The target is a carrier domain-containing protein from Robinsoniella sp. RHS, possibly a single domain of it: MEGVIGMYERKEIYSIIRNILRTLFGDDYTECDFDSIGENDRIDDLFEVNSIMAIQIIVCFENEMEFELEDEDLTQETVTSLKNLAECYYQRKGNKELT

The starting binder is a nanobody: QVQLQESGGGLVQAGGSLRLSCVASGRISVDNIWVWFRQAPGKERKFVAAIGRTRKRYAESVKGRFTISRDNAKNTVHLQMNSLKPEDTAVYYCHSINLRAPENYWGKGTQVTVSS

The site is largely helical. Binder framework residues Phe37, Arg45, Phe47 and Trp106 cover target Ile52, Ile55, Gln56 and Val59. CDR3 lies against target Asn19, Ile20, Thr23, Leu24 and Cys60, while CDR2 faces an acidic stretch from target Glu62 to Asp71. Numbering is sequential along each chain, with no antibody scheme. All structures and binding effects here are computed, not measured. Each mutant is built on the running best, initially the starting nanobody, and compared with it.

The first mutant is Arg55→Tyr/Arg57→His/Pro102→Tyr. In CDR2, Arg55 touches target Glu66 and Phe67 and hydrogen-bonds to the Glu66 backbone. Arg57 forms salt bridges with target Glu62, Glu68 and Asp71, bonds to the Leu69 backbone and touches Leu74. CDR3's Pro102 rests on target Thr23. The combination is predicted to be tolerated, with no gain, and is not kept. Tyr55 bonds to target Glu62, His57 bonds to Glu62 and Asp71, and Tyr102 spreads over Asn19, Arg22 and Thr23. These contacts may offset the lost salt bridges.

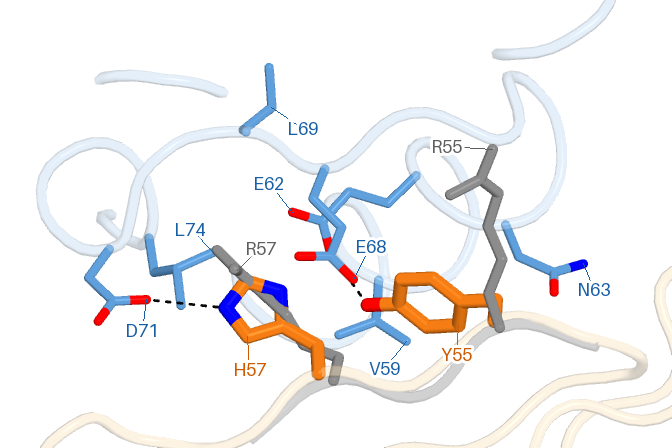
Arg57→His and Arg55→Tyr near target Glu62, Asn63 and Asp71, with old side chains gray, new ones orange and target residues blue. Only one of the repeated predictions is pictured each time, with dashes for its possible hydrogen bonds; some don't hold up in repeat predictions, and the text doesn't count them.

Arg57→Tyr changes only the residue that bridges three target carboxylates. It ranks far lower. The tyrosine lies against target Val59, Glu62 and Leu74 and bonds to Glu62, but the links to Glu68, Leu69 and Asp71 vanish. A large neutral ring probably suits this acidic patch poorly. Charge may not be everything, since histidine, which still reached Asp71, was tolerated alongside other substitutions.

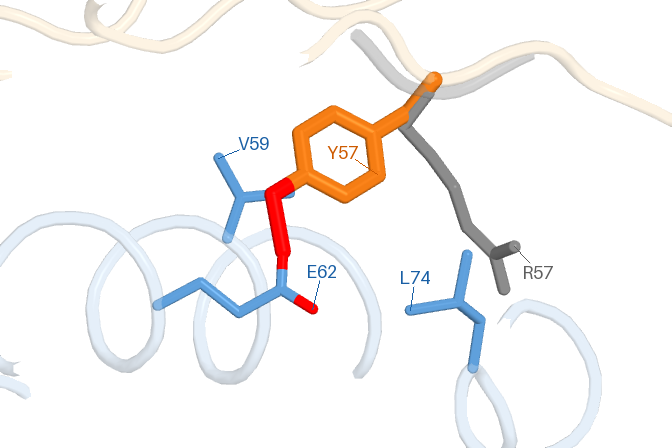
Arg57→Tyr beside target Val59, Glu62 and Leu74, with the old binder overlaid on the new pose.

In Tyr58→Trp/Pro102→Ala/Asn104→Ile, the original CDR2 tyrosine only grazes target Asp71, while the two CDR3 residues meet target Thr23, Asn104 through a hydrogen bond to its backbone. The mutant ranks about level and is set aside. Trp58 finds no stable partner, and Ala102 and Ile104 both lean on Thr23, suggesting that the hydrogen bond is replaceable.

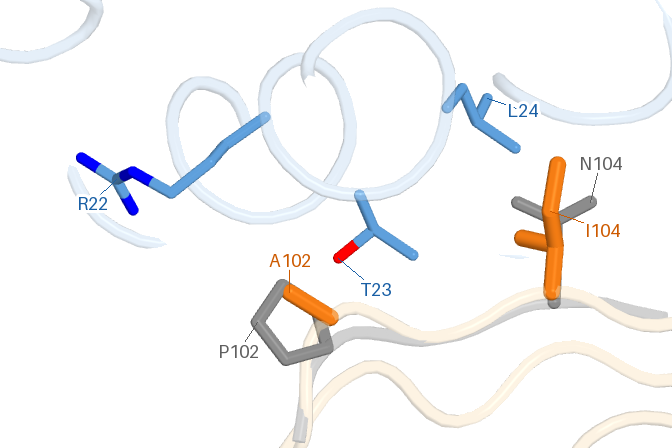
Asn104→Ile and Pro102→Ala near target Arg22, Thr23 and Leu24.

Tyr58→Phe removes the hydroxyl from that same residue near target Asp71. The score is essentially unchanged, and the tyrosine stays. Phenylalanine makes no lasting target contact, so the position seems peripheral.

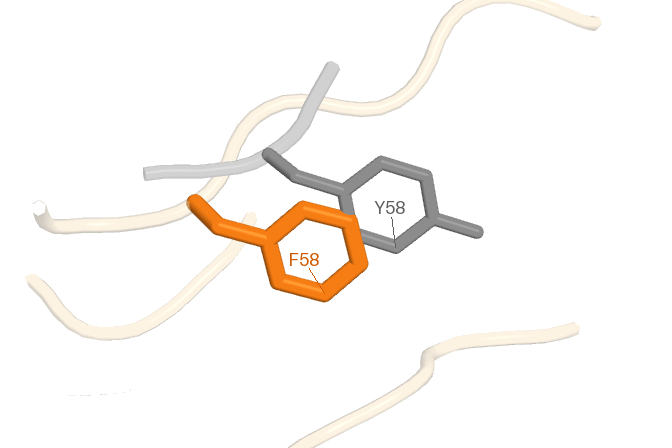
Tyr58→Phe, with no target residue close enough to draw.

Arg55→Ile replaces the side chain that reaches target Glu66 and Phe67. It is predicted to stabilize the complex and becomes the running best. The isoleucine settles against target Glu62 and Glu68. Binder Arg53 gains a salt bridge with Glu66 and a backbone hydrogen bond to target Asn63, although binder Arg57 loses its bridge to Glu68. A compact hydrophobic group can cover the methylenes of glutamates, and here it may also clear the way for Arg53.

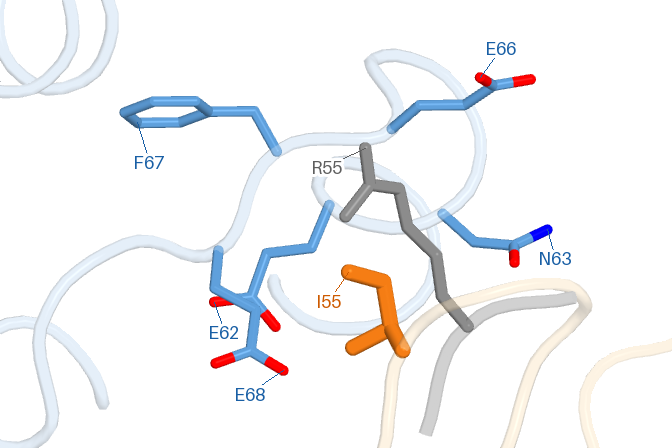
Arg55→Ile among target Glu62, Asn63, Glu66, Phe67 and Glu68.

Asn104→Ser shortens the CDR3 residue that bonds to the target Thr23 backbone. The mutant is superior by the score and is carried forward. Serine hardly reaches Thr23, but binder Pro102 now also touches target Arg22. A small side chain may let the loop sit more comfortably, though the contacts offer only a hint.

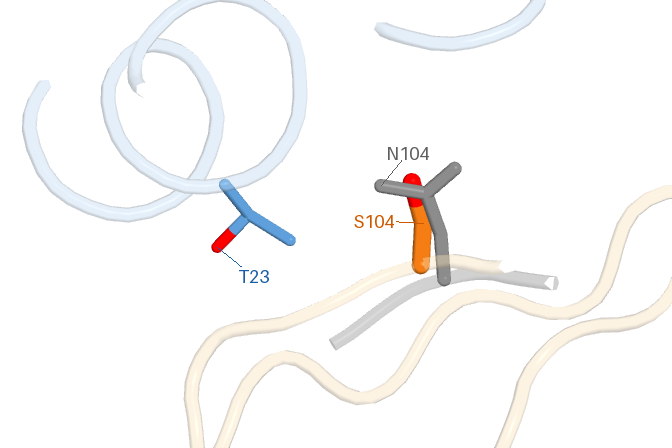
Asn104→Ser beside target Thr23.

His95→Pro alters the base of CDR3, where histidine hydrogen-bonds to target Gln56. It is predicted to be severely damaging. Proline makes only marginal contact with Gln56. It also lacks a backbone NH, so a disturbed strand could matter as much as the lost bond.

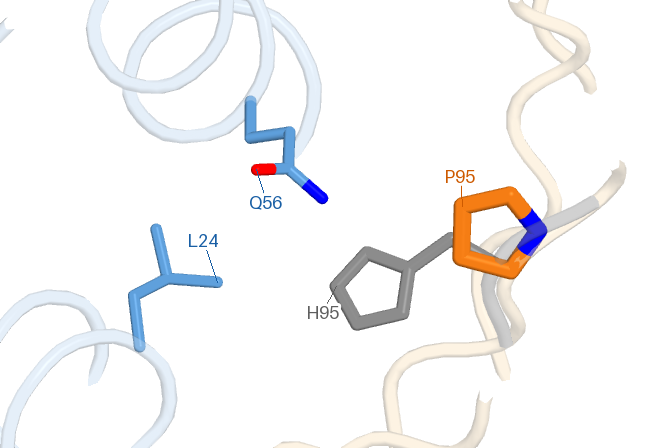
His95→Pro near target Leu24 and Gln56.

Lys56→Gly removes a CDR2 side chain that just brushes target Glu68. This mutant ranks much lower. Glycine remains at the fringe of Glu68, but binder Arg53 loses its backbone bond to target Asn63. The likely cost is a looser loop, since glycine permits many more backbone conformations.

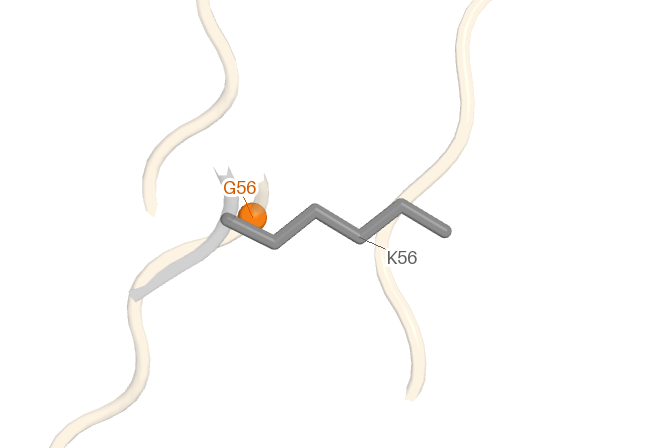
Lys56→Gly, with no target residue near enough to appear.

Next comes Ile55→Val/Leu99→Trp/Pro102→Ser. In the running best, binder Ile55 contacts target Val59, Glu62, Asn63 and Glu68. CDR3's Leu99 nestles among target Ile20, Thr23, Cys60 and Glu64, with its backbone bonded to Asn19, and Pro102 covers Arg22 and Thr23. The trio is predicted to destabilize the complex greatly. Val55 retains only Glu68, Ser102 scarcely meets Thr23, and Trp99 stays in the pocket but shifts its backbone bond to Thr23. Lost packing and crowding are both plausible, and the blame cannot be divided.

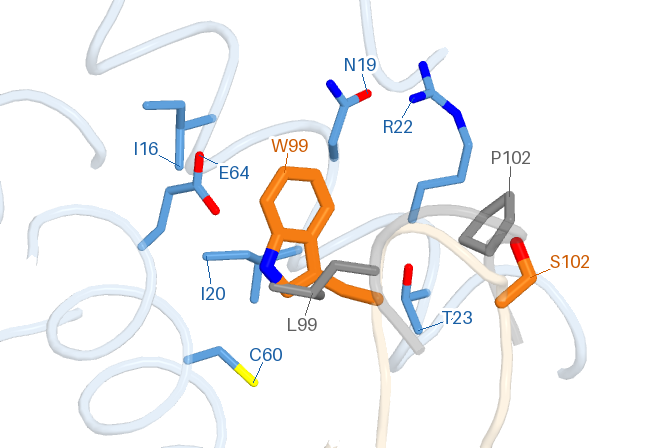
Leu99→Trp and Pro102→Ser near target Asn19, Ile20, Arg22, Thr23, Cys60 and Glu64.

Asn98→His/Leu99→Phe/Pro102→Thr changes the same two CDR3 packing residues, plus Asn98, which skims target Thr23. It is far inferior by the score. His98 remains marginal and Thr102 keeps only target Arg22. Phe99 loses target Cys60 and, like tryptophan, trades the Asn19 backbone bond for one to Thr23. This suggests that the pocket fits leucine better than a ring, although neither aromatic is tested alone.

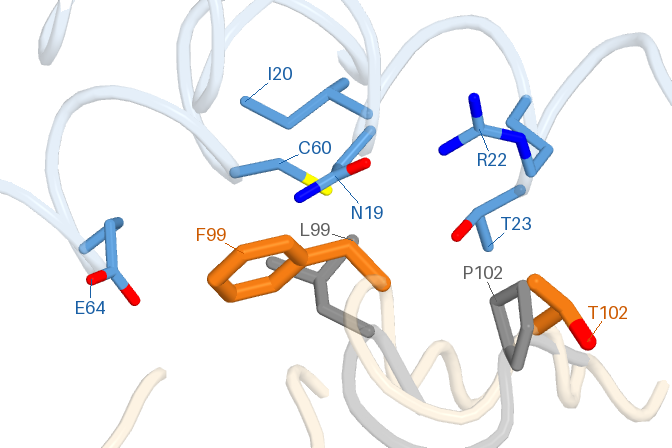
Leu99→Phe and Pro102→Thr near target Asn19, Arg22, Thr23 and Cys60.

Ile55→Arg/Arg100→Lys/Ser104→Gln involves the isoleucine lying across target Val59, Glu62, Asn63 and Glu68, a CDR3 arginine paired with target Glu64, and the serine near Thr23. The mutant ranks lower. Arg55 returns to the target Glu66 backbone, and binder Arg53 loses its bond to Asn63. Lys100 has no steady partner, while Gln104 bonds to the backbones of target Thr23 and Leu24. Those new bonds apparently cannot repay the losses.

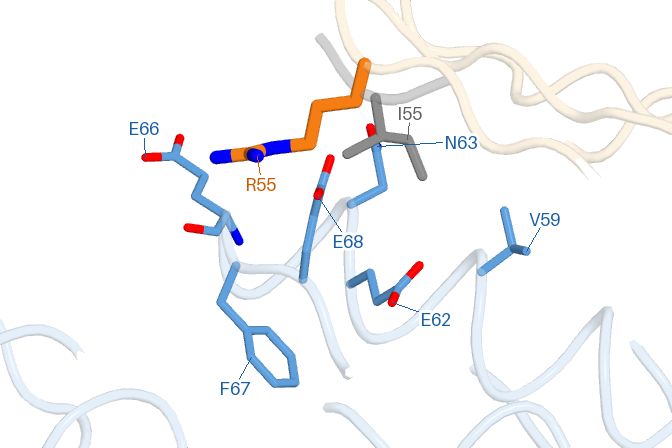
Ile55→Arg among target Val59, Glu62, Asn63, Glu66 and Glu68.

Lys56→Ile puts a branched hydrocarbon in place of the lysine that brushes target Glu68. It is predicted to be tolerated but brings no advantage, so the running best stands. Isoleucine is equally peripheral. Set beside the glycine result, this suggests that having a side chain matters more here than having a charge.

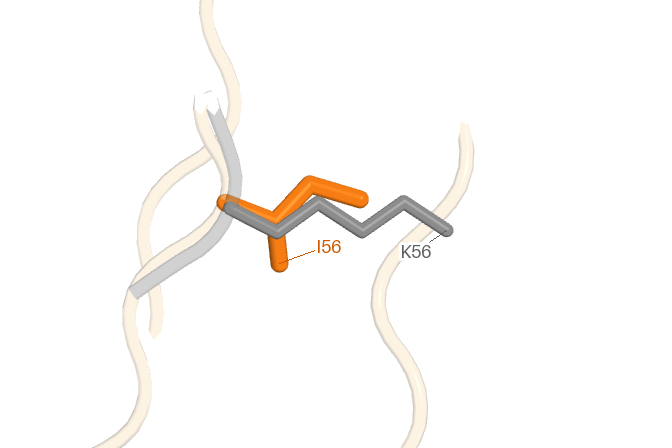
Lys56→Ile, with no target residue within drawing range.

Gly52→Ser adds a side chain where CDR2 passes lightly over target Asn63. The substitution is predicted to be very damaging. Serine touches Asn63 and bonds to it, but binder Arg53 loses its own bond there, and binder Pro102 leaves target Arg22. The loop probably needs glycine's small size or backbone freedom, so a new hydrogen bond can come at a net cost.

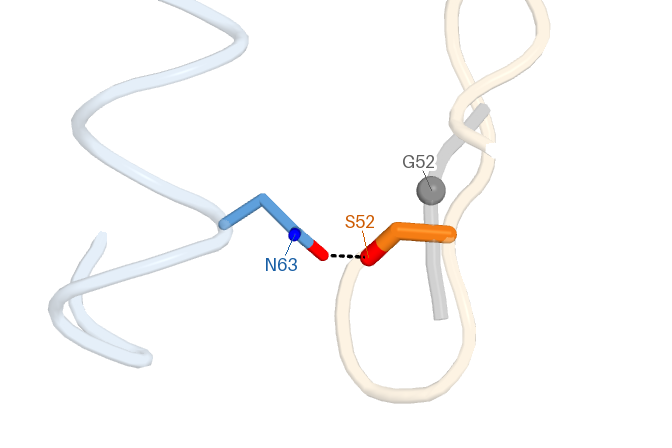
Gly52→Ser beside target Asn63.

Ile33→Val trims a CDR1 residue resting on target Cys60 and Asn63. The ranking barely moves, and isoleucine is retained. Valine preserves both contacts, so the extra carbon seems dispensable.

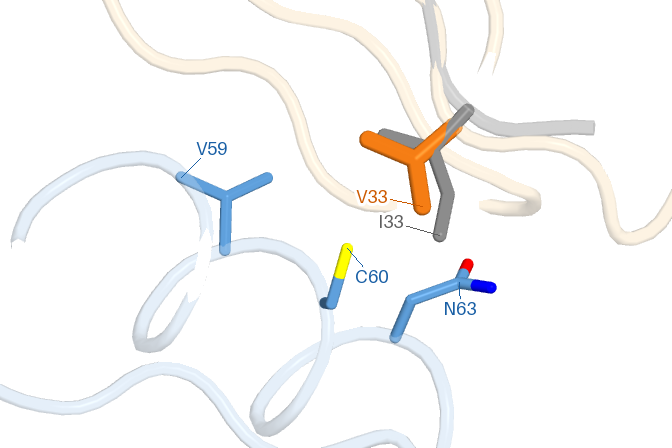
Ile33→Val near target Val59, Cys60 and Asn63.

In Arg53→His/Ile97→Tyr/Glu103→Arg, the original Arg53 holds target Asn63 and Glu66. In CDR3, Ile97 sits against target Leu24 and Cys60, and Glu103 lies at the edge of Thr23. The mutant ranks far lower. His53 keeps the backbone bond but loses the salt bridge, and Arg103 finds no stable contact. Tyr97 adds contacts with target Gln56, yet binder Leu99 loses its bond to Asn19 and Pro102 leaves Arg22. The ring may displace CDR3, though the lost bridge could also be responsible.

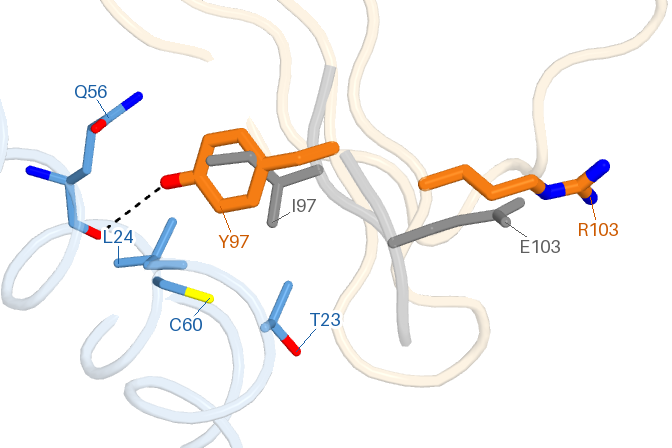
Ile97→Tyr and Glu103→Arg near target Thr23, Leu24, Gln56 and Cys60.

Asp31→Thr changes a CDR1 residue in faint contact with target Asn63. It is inferior by the score. Threonine has no steady target contact, and binder Arg57 regains its bridge to Glu68. The contacts do not explain the decline.

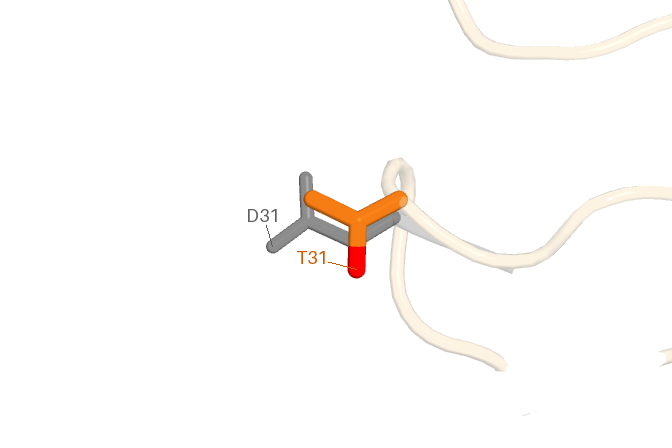
Asp31→Thr, with no target residue close enough to show.

Lys56→Ile/Asn98→Asp/Pro102→Ala changes two fringe residues, near target Glu68 and Thr23 respectively, and the proline covering Arg22 and Thr23. The combination is predicted to be advantageous and is adopted. Ile56 and Asp98 remain marginal, while Ala102 keeps both of proline's contacts. Lys56→Ile alone was neutral, which points to the CDR3 pair or a joint effect, but the contacts reveal no cause.

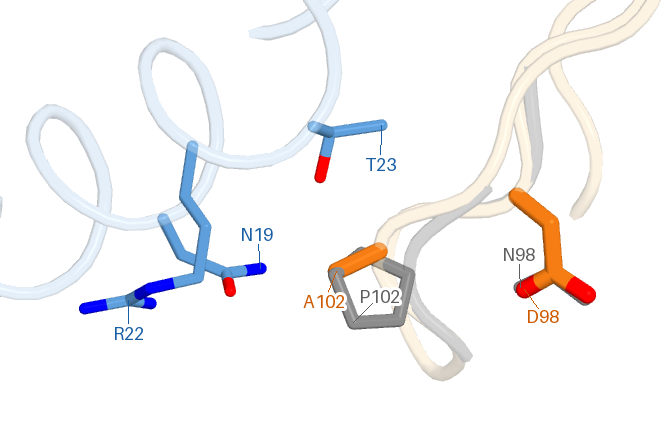
Pro102→Ala and Asn98→Asp near target Asn19, Arg22 and Thr23.

This mutant is the overall best and ranks far above the start, with a confidently predicted interface. It carries Arg55→Ile/Lys56→Ile/Asn98→Asp/Pro102→Ala/Asn104→Ser: QVQLQESGGGLVQAGGSLRLSCVASGRISVDNIWVWFRQAPGKERKFVAAIGRTIIRYAESVKGRFTISRDNAKNTVHLQMNSLKPEDTAVYYCHSIDLRAAESYWGKGTQVTVSS

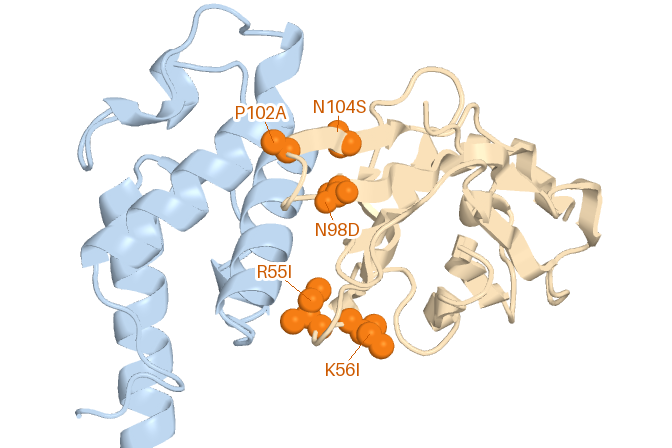
The final complex, with the target pale blue, the binder pale orange and side chains that differ from the start as orange spheres.

Against this target, the predictions favor compact aliphatic packing combined with well-placed arginines. In CDR2, they favor Arg57 bridging target Glu62 and Asp71, Arg53 holding target Asn63 and Glu66, isoleucine at binder position 55 and glycine at 52. Binder position 56 accepts lysine or isoleucine. In CDR3, the preferred arrangement has His95 bonded to target Gln56, Ile97 and Leu99 packed around target Cys60, and small residues at 102 and 104 beside the helix bearing Thr23. CDR1 keeps Asp31 and accepts isoleucine or valine at 33. The framework contacts with target Ile52 and Ile55 persist but are untested.

The predictions argue against binder Ser52, Gly56, Tyr57, Pro95 and Thr31, and, less certainly because they came with other substitutions, against aromatic rings at 97 and 99. Extra hydrogen bonds appear to be a poor trade when they cost the binder its backbone links to target Asn63 or Asn19.